# Shaping a nanobody against a HigA antidote protein

A phenylalanine projects from one helix of the target, an addiction module antidote protein of the HigA family from Chloroflexota. Its aromatic ring lies at one side of a site that also takes in aliphatic side chains, a glutamate-rich helix and a loop. The binder is a nanobody (VHH) of 113 residues.

The target sequence, which may be one domain of the protein: MATEVFESGPVDAPVHPGEILGEELEARGLSPRELALQMGRPARAIVEIVRCRRAISPTTALDLERVLGVPARLWMNLQAFYSLDMARLRRENTA

The starting nanobody: DVQLQASGGGSVQAGGSLRLSCVASQNISPNSLVGWYRQVPGSQRERVALIVRPVTEYAGSVEGRFTISRDNAKNSIYLQMNNLKPEDSAVYYCRARYRDSYWGQGTQVTVSS

Predicted complex (target, then binder):
Amino acid sequence: MATEVFESGPVDAPVHPGEILGEELEARGLSPRELALQMGRPARAIVEIVRCRRAISPTTALDLERVLGVPARLWMNLQAFYSLDMARLRRENTA
Amino acid sequence: DVQLQASGGGSVQAGGSLRLSCVASQNISPNSLVGWYRQVPGSQRERVALIVRPVTEYAGSVEGRFTISRDNAKNSIYLQMNNLKPEDSAVYYCRARYRDSYWGQGTQVTVSS
């Protein structure tokens, strides 16, 4: 591939909050199942978030703050920017 | 393809400071994720500092001592590290995320007591 330098400029690639949550869990040595137990949530819900298949709701963000000490505001901002980026990409593909 | 070049590591005594720099081969979107990570051999890479606009986040162990910043005009990402401790010794990697994550080659930081 001759010139695959992004000369059209950086693309705002969506960052799912699950990517950040997964990194936080790895740093703490905490599994998604252990986190779910501490949150009082089903393990599947946390696994799906970490795998970037499920959105972080406000109630989940508050539980993450309580258990991990990471502000709910961080999770909600990450989710909002992800959702906005995805919506922009969809408009580019359907316009 | 984005290429990242990390620099600024070195040896310093505890209590000292270092400033890491990371230069990207093309402009980094202000809305993109940028960060610094560190790794000690045999361990997983740890997030140290992150910017996802408008949010900045730090690992608890470095909060108050490290400051991440970016200069989009220079395509650069910085990590100011103050009051360094021996446990901060690691290879530090910069990251920029576009469609995929792109990583710098790492720069060694060594803090002696």
């Amino acid at each position: 591939m001759a010139t695959e330098v992004f000369e059209s400029g950086p693309v705002d690639a969506p960052v799912h909050p699950g990517e950040i949550l997964g990194e936080e869990l790895e740093a703490r040595g905490l599994s998604p199942r252990e986190l779910a137990l501490q949150m009082g949530r089903p393990a599947r819900a946390i696994v799906e978030i970490v795998r970037c298949r499920r959105a972080i709701s406000p109630t989940t963000a508050l539980d993450l703050e309580r258990v991990l000490g990471v502000p709910a505001r961080l999770w909600m901002n990450l989710q909002a920017f992800y959702s906005l980026d995805m919506a922009r990409l969809r408009r580019e593909n359907t316009a | 393809d984005v290429q990242l070049q990390a620099s600024g590591g070195g040896s310093v005594q505890a209590g000292g400071s270092l400033r890491l720099s990371c230069v990207a081969s093309q402009n980094i979107s202000p809305n993109s994720l940028v960060g610094w990570y560190r790794q000690v051999p045999g361990s997983q890479r740890e997030r140290v500092a992150l910017i996802v606009r408008p949010v900045t986040e730090y690992a608890g162990s470095v909060e108050g001592r490290f400051t991440i910043s970016r200069d989009n005009a220079k395509n650069s990402i910085y990590l100011q590290m103050n009051n360094l401790k021996p446990e901060d010794s690691a290879v530090y990697y910069c990251r920029a995320r576009y469609r995929d994550s792109y990583w710098g080659q790492g720069t060694q930081v060594t803090v002696s007591s």

Residues are numbered sequentially along each chain, not by an antibody scheme. Every structure and effect here comes from computer prediction, and none has been measured. Each variant is built on the best design so far, called the baseline, and compared with it.

At the start, the binder's CDR2 lies along the target's Leu74, Asn77, Leu78 and Phe81, while CDR1 meets Asp12 and Val15. The binder's Arg47, Arg95 and Arg97 form salt bridges with the target's Glu19, Glu23 and Glu24.

## The CDR2 loop and the flanks of CDR3

What comes of p.Val55Trp, a much larger side chain in CDR2? The predicted effect is about neutral. Valine rests against the target's Asn77, and tryptophan keeps that contact while reaching Phe81. The binder's Arg53 also meets Phe81, and CDR3 gains contacts with Glu19 and Ala13. There is evidently room for the ring, but the added contact brings no clear benefit, so the baseline stays.

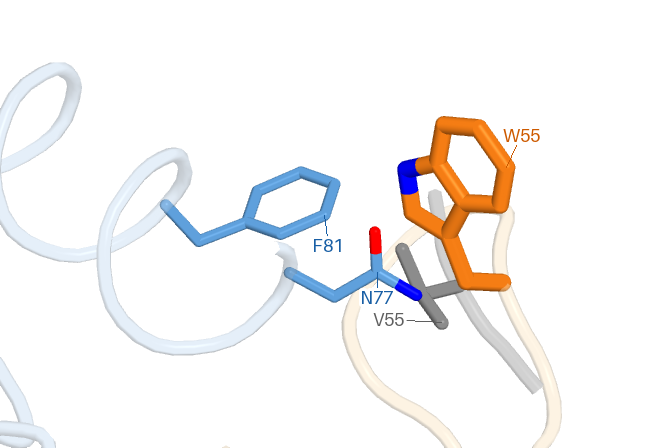
The p.Val55Trp edit beside Asn77 and Phe81, with the old binder laid onto the new pose, the old side chain gray, the new one orange and target residues blue. Each close-up shows one of several predicted models, with close polar atoms joined by dashes; the text counts only contacts that most of the models share.

How does the neighboring edit, p.Pro54Val, fare? Its predicted effect is positive. Proline lies against the target's Phe81, whereas valine makes no lasting contact with the target. Instead the binder's Val52 and Arg53 settle against that ring, and its Leu33 reaches the target's Ile20. Proline restricts the backbone, so removing it may let the loop present its other residues better. This variant becomes the baseline.

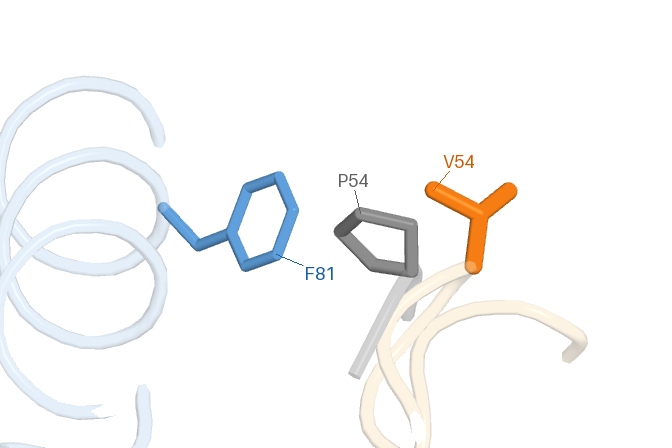
The p.Pro54Val edit, drawn with the target's Phe81.

What does p.Ser101Leu do at the end of CDR3? The predicted effect is negative, and serine stays. It only grazes the target's Glu19, and leucine loses even that. A hydrophobic side chain may be a poor neighbor for the carboxylate, though so faint a contact explains little.

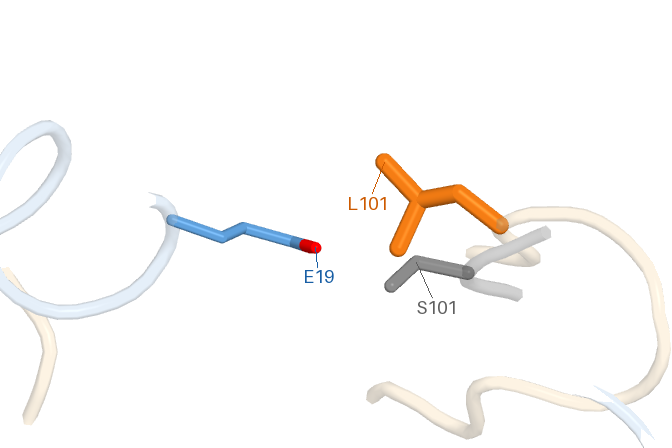
The p.Ser101Leu edit, drawn with the target's Glu19.

How does p.Val55Pro + p.Tyr98Leu, spanning CDR2 and CDR3, compare with the baseline? The pair has a negative predicted effect and is dropped. Val55, which now touches both Asn77 and Phe81 on the target, gives way to a proline that holds neither. Leucine at 98 brushes Asp12 and Ala13 just as tyrosine does, and the binder's Arg97 adds contact with Glu19. The loss at 55 is the more visible change, but the two edits cannot be judged separately.

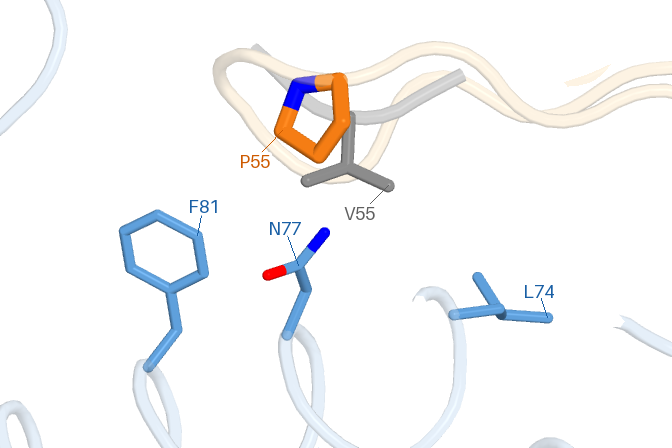
The p.Val55Pro edit, drawn with the target's Leu74, Asn77 and Phe81.

What happens when p.Arg53Tyr + p.Glu57Phe brings two aromatic rings into CDR2? The predicted effect is essentially nil. Arg53 lies against the target's Phe81 and forms a salt bridge with Asp85, close to the similarly charged Arg88. Tyrosine gives up the bridge, contacts Val15, Leu78 and Phe81, and hydrogen bonds to the Val15 backbone. At 57, phenylalanine trades Leu74 for Ile20, Val70 and Leu78.

The binder repositions, and its Val55 lets go of Asn77 and Phe81. Its Val52 moves from Phe81 to Val15 and Ile20, while Val54 meets Phe81. Gains and losses seem to cancel, and the baseline is unchanged.

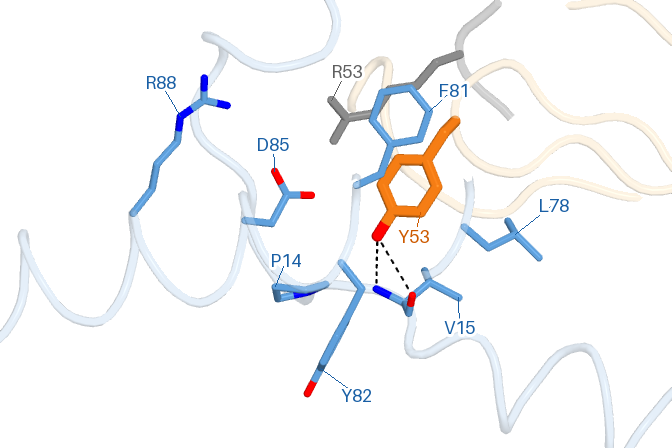
The p.Arg53Tyr edit among the target's Val15, Leu78, Phe81, Asp85 and Arg88.

## The base of CDR2 and the CDR1 loop

What follows from p.Leu50Tyr at the base of CDR2? The predicted effect is strongly negative. Leucine sits against the target's Ile20, and with tyrosine the complex can no longer be modelled reliably. A rigid ring with a polar tip may not suit this space, but there are no dependable new contacts to confirm that. Leucine is retained.

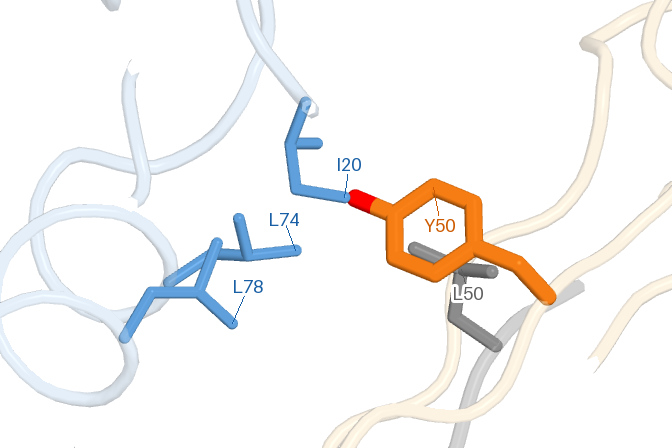
The p.Leu50Tyr edit, drawn with the target's Ile20, Leu74 and Leu78.

And p.Gln26Val, at the start of CDR1? Here the predicted effect is negligible. Neither glutamine nor valine keeps in touch with the target, so the change in polarity probably has little to act on. The edit is not carried forward.

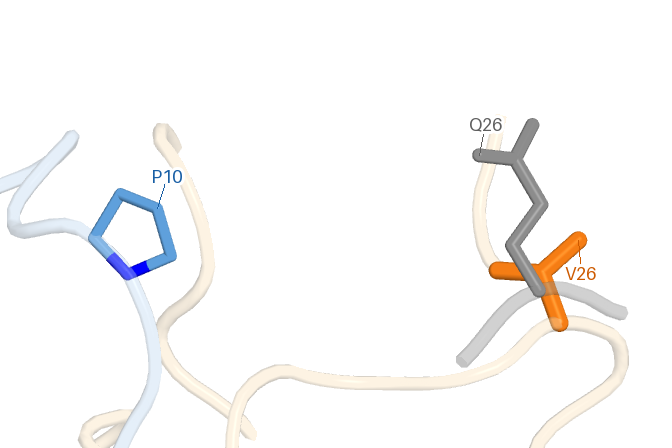
The p.Gln26Val edit, drawn with the target's Pro10.

What about p.Leu50Val, a shorter aliphatic side chain? It has a negative predicted effect. Valine only skims the target's Ile20, where leucine makes full contact. The binder sits differently, and its Val52 loses Phe81. Being hydrophobic appears insufficient without leucine's reach, and the baseline stands.

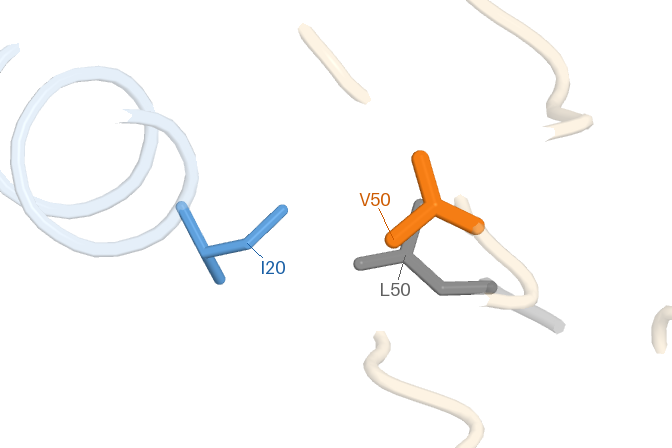
The p.Leu50Val edit, drawn with the target's Ile20.

How does the interface take p.Leu33Ser in CDR1? The predicted effect comes out negative. Leucine covers the target's Val15 and Ile20, which the small, polar serine hardly reaches. As the binder moves, its Val54 replaces Val52 against Phe81, and its Arg95 adds contact with Glu23. These adjustments apparently cannot repay the lost hydrophobic cover, so Leu33 stays.

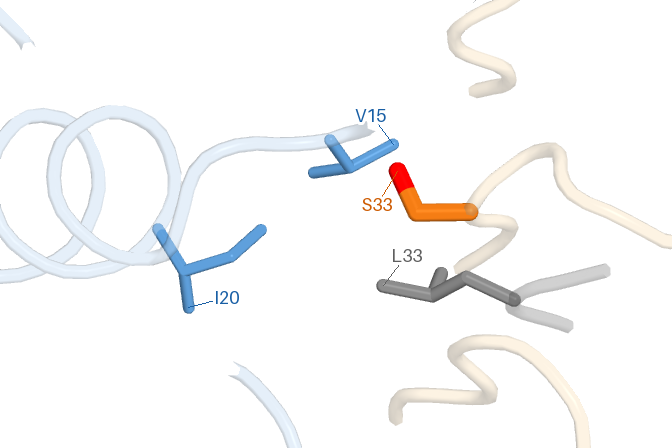
The p.Leu33Ser edit, drawn with the target's Val15 and Ile20.

What if p.Leu50Gly removes a side chain altogether? A large negative effect is predicted, and the variant is set aside. Glycine has nothing to offer the target's Ile20, and no trustworthy arrangement of the complex emerges. Together with valine and tyrosine, this suggests that position 50 depends on leucine's size and shape.

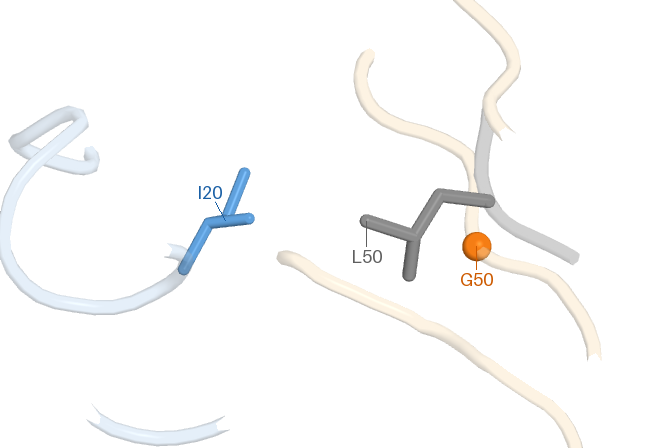
The p.Leu50Gly edit, drawn with the target's Ile20.

## Around the rim of the site

What results from p.Ser32Asp + p.Ser101Arg, which charges one position in CDR1 and one in CDR3? Their predicted effect is sharply negative, and neither is kept. Ser32 lightly touches the target's Asp12, while aspartate does not, perhaps because the two acids repel. Arginine at 101 merely brushes Glu19, as serine does, and forms no salt bridge. The binder also changes position, and either edit could be responsible.

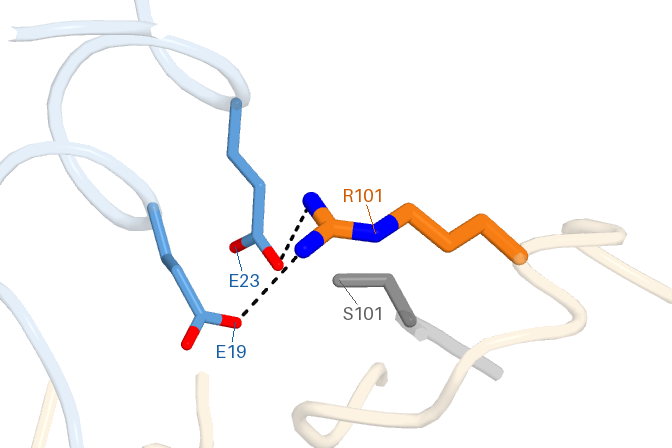
The p.Ser101Arg edit near the target's Glu19 and Glu23, with the old binder laid onto the new pose.

Where does p.Glu57His, at the far end of CDR2, lead? The predicted effect is positive, making this the new baseline. Both side chains lie against the target's Leu74, but a largely uncharged ring plausibly suits that hydrophobic neighbor better than a carboxylate. The binder also resettles, so that its framework Tyr37 presses against the target's Glu23 and its Arg47 gains a salt bridge to the same residue. Some of the benefit may therefore arise away from the edit.

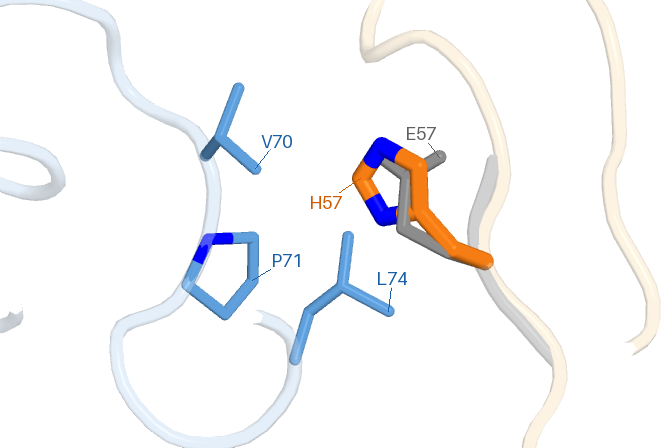
The p.Glu57His edit, drawn with the target's Val70, Pro71 and Leu74.

What do the smaller residues of p.Val54Gly + p.Asp100Ser bring to CDR2 and CDR3? Together they have a positive predicted effect, and both join the baseline. Position 54 stays clear of the target with either residue. Asp100 has no regular contact, whereas serine just reaches the target's Asp12. Next to it, the binder's Arg99 gains a hydrogen bond to the Asp12 backbone, although its Val52 leaves Leu78.

Removing an acid may let CDR3 approach the acidic Asp12, and glycine may ease the CDR2 turn. No variant isolates either contribution.

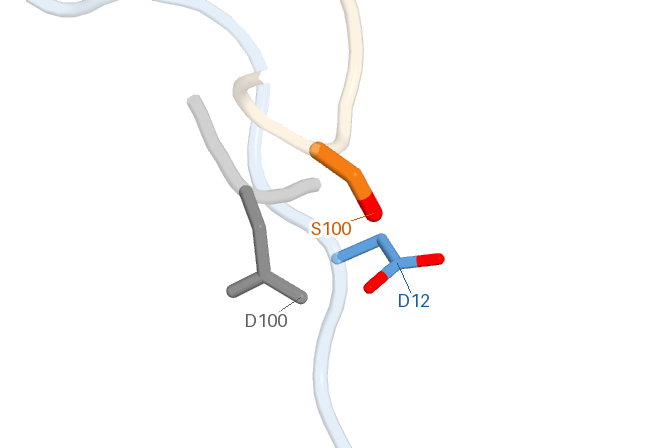
The p.Asp100Ser edit, drawn with the target's Asp12.

## CDR2 and the arginines of CDR3

How does p.Leu50Tyr behave on this altered baseline? Once more the predicted effect is strongly negative, and leucine remains. By now it only grazes the target's Leu74, while tyrosine reaches Ile20. However, the binder is displaced: its Val52 and Val55 lose Phe81, with Val52 returning to Leu78, and its Arg99 loses the hydrogen bond to Asp12. The ring seems to win its own contact at the expense of the wider fit.

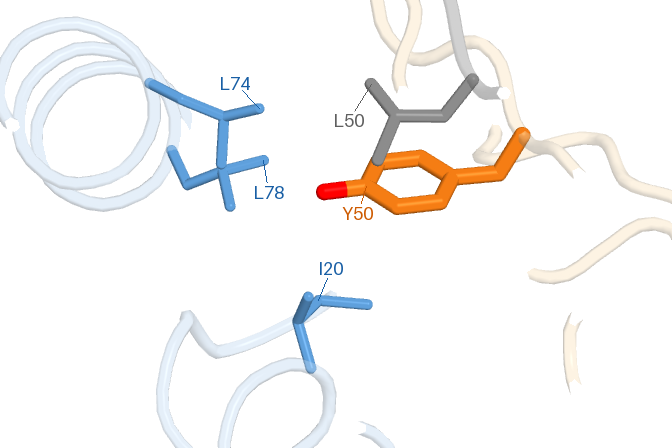
The p.Leu50Tyr edit, drawn with the target's Ile20, Leu74 and Leu78.

What does p.Arg53Thr change in CDR2? Its predicted effect is negative by a wide margin, so it is discarded. Threonine still touches the target's Phe81 and hydrogen bonds to Asn77, but the salt bridge to Asp85 is gone. The binder moves, with Val52 going from Phe81 to Leu78, Val55 going from Asn77 to Arg73, and Asn31 meeting Phe81. Its framework Gln44 also loses the target's Glu26. A short side chain seems unable to hold this arrangement.

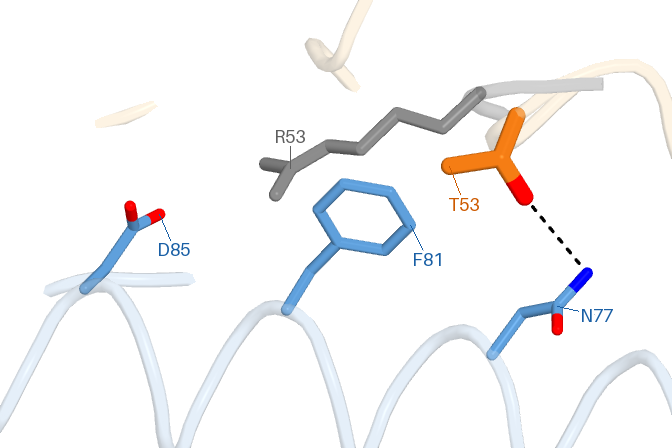
The p.Arg53Thr edit, drawn with the target's Asn77, Phe81 and Asp85.

What is the result of p.Arg97Ile in CDR3? The predicted effect is large and negative. Arginine lies along the target's Val15, hydrogen bonds to the Ala13 backbone and forms a salt bridge with Glu19. Isoleucine preserves only the Val15 contact. The binder's placement changes too, costing Gln44 its contact with Glu26 and Arg99 its bond to Asp12. The site appears to use both arginine's hydrocarbon stem and its charged tip, and Arg97 stays.

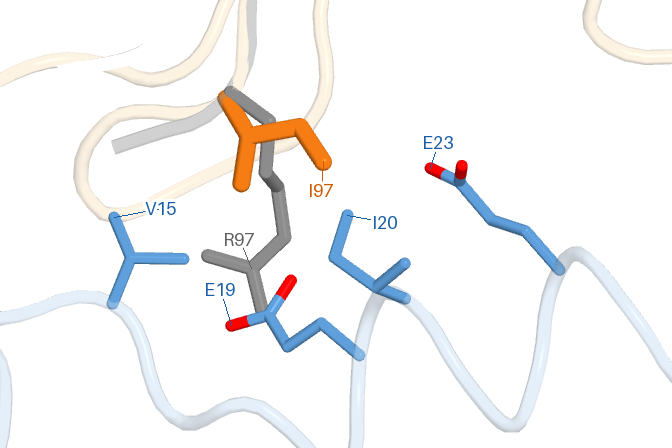
The p.Arg97Ile edit near the target's Val15, Glu19, Ile20 and Glu23, with the old binder laid onto the new pose.

How about p.Arg99Thr, two residues along? This too has a strongly negative predicted effect and is not adopted. Arginine rests against the target's Asp12 and Leu89 and hydrogen bonds to the Asp12 backbone. Threonine makes only glancing contact with Val11 and Ala13, and the binder drifts, bringing its Val52 back to Leu78. Threonine is probably too short to span from the target's loop to its helix.

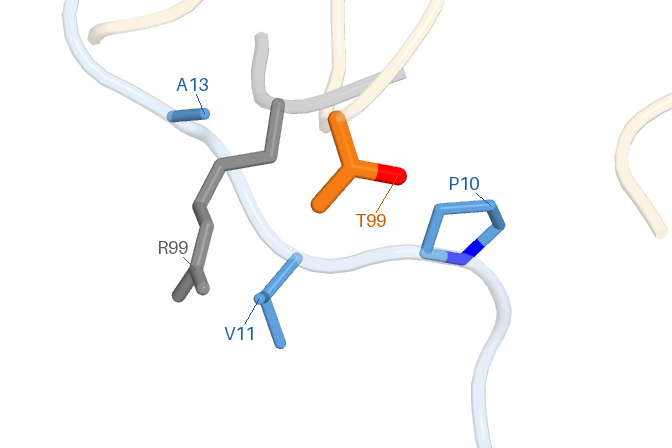
The p.Arg99Thr edit near the target's Pro10, Val11 and Ala13, with the old binder laid onto the new pose.

What happens with p.Arg53Lys, which preserves the charge? The predicted effect is heavily negative, and arginine is kept. Like arginine, lysine touches the target's Phe81, pairs with Asp85 and sits near Arg88. Elsewhere, the binder's Arg99 loses its hold on Asp12 and its Val52 regains Leu78. Arginine's flat guanidinium group may suit the ring better, but the local contacts do not explain a drop this large.

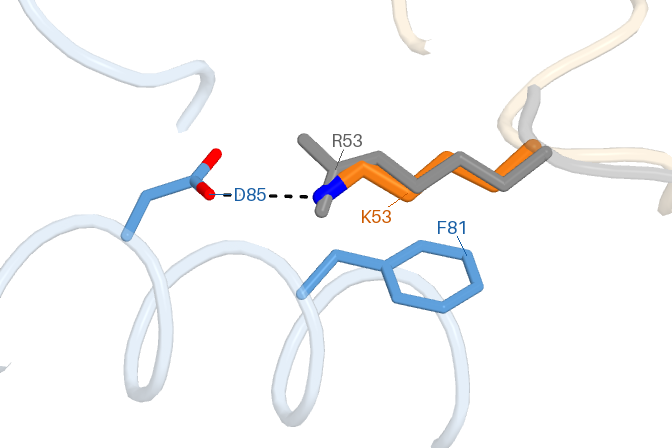
The p.Arg53Lys edit, drawn with the target's Phe81 and Asp85.

What does an acid in CDR2 do, with p.Val55Glu? The result is a strongly negative predicted effect, leaving the baseline as it is. Valine lies against the target's Asn77 and Phe81, while glutamate hydrogen bonds to Asn77 and gives up the ring. Again the binder's Arg99 loses its bond to Asp12 and its Val52 touches Leu78. Since tryptophan is tolerated here and the proline variant is not, nonpolar contact with both target residues seems to matter more than size.

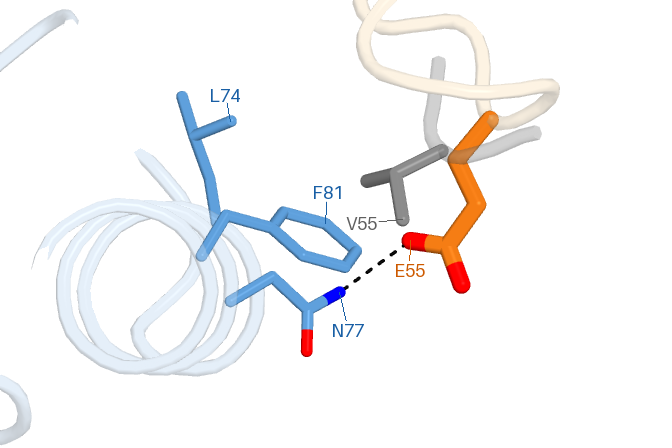
The p.Val55Glu edit, drawn with the target's Leu74, Asn77 and Phe81.

## The whole interface

The best design carries p.Pro54Gly + p.Glu57His + p.Asp100Ser, with position 54 having passed through valine. Its predicted effect relative to the start is strongly positive, and its interface is modelled with confidence.

Its sequence: DVQLQASGGGSVQAGGSLRLSCVASQNISPNSLVGWYRQVPGSQRERVALIVRGVTHYAGSVEGRFTISRDNAKNSIYLQMNNLKPEDSAVYYCRARYRSSYWGQGTQVTVSS

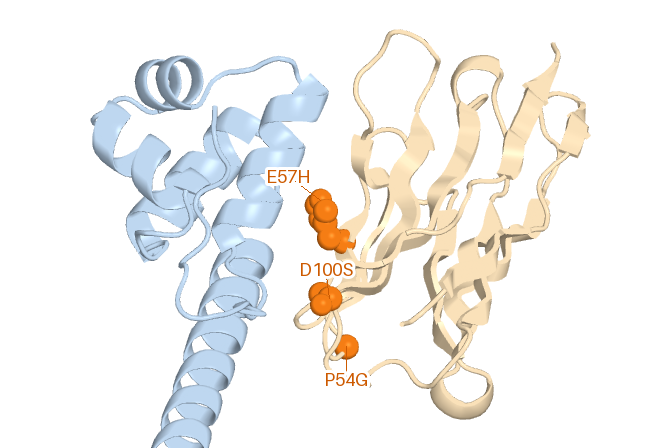
The whole final complex, with the target pale blue, the binder pale orange and side chains that differ from the start as orange spheres.

Around the target's Phe81, the predictions favor Val52, Arg53 and a nonpolar residue at 55, with Arg53 also reaching Asp85. Position 54 does well without proline and need not touch the target. Leucine is preferred at 33, against Ile20, and at 50, even where its direct contact is faint. Histidine at 57 suits the target's Val70 and Leu74.

On the acidic side, the modelled interface rests on arginines: the binder's Arg47 pairs with Glu23 and Glu24, Arg95 with Glu19 and Glu23, and Arg97 with Glu19, while Arg99 holds the Asp12 backbone. Framework Tyr37 and Gln44 support this face, although they, Arg47, Val52 and Arg95 are never edited here.

The predictions argue against shrinking or enlarging Leu50, shortening Leu33, Arg97 or Arg99, putting lysine or threonine at 53, and placing an acid at 55. They favor small, uncharged residues at 100 and 101 and, more tentatively, keeping the binder's acids away from the target's Asp12.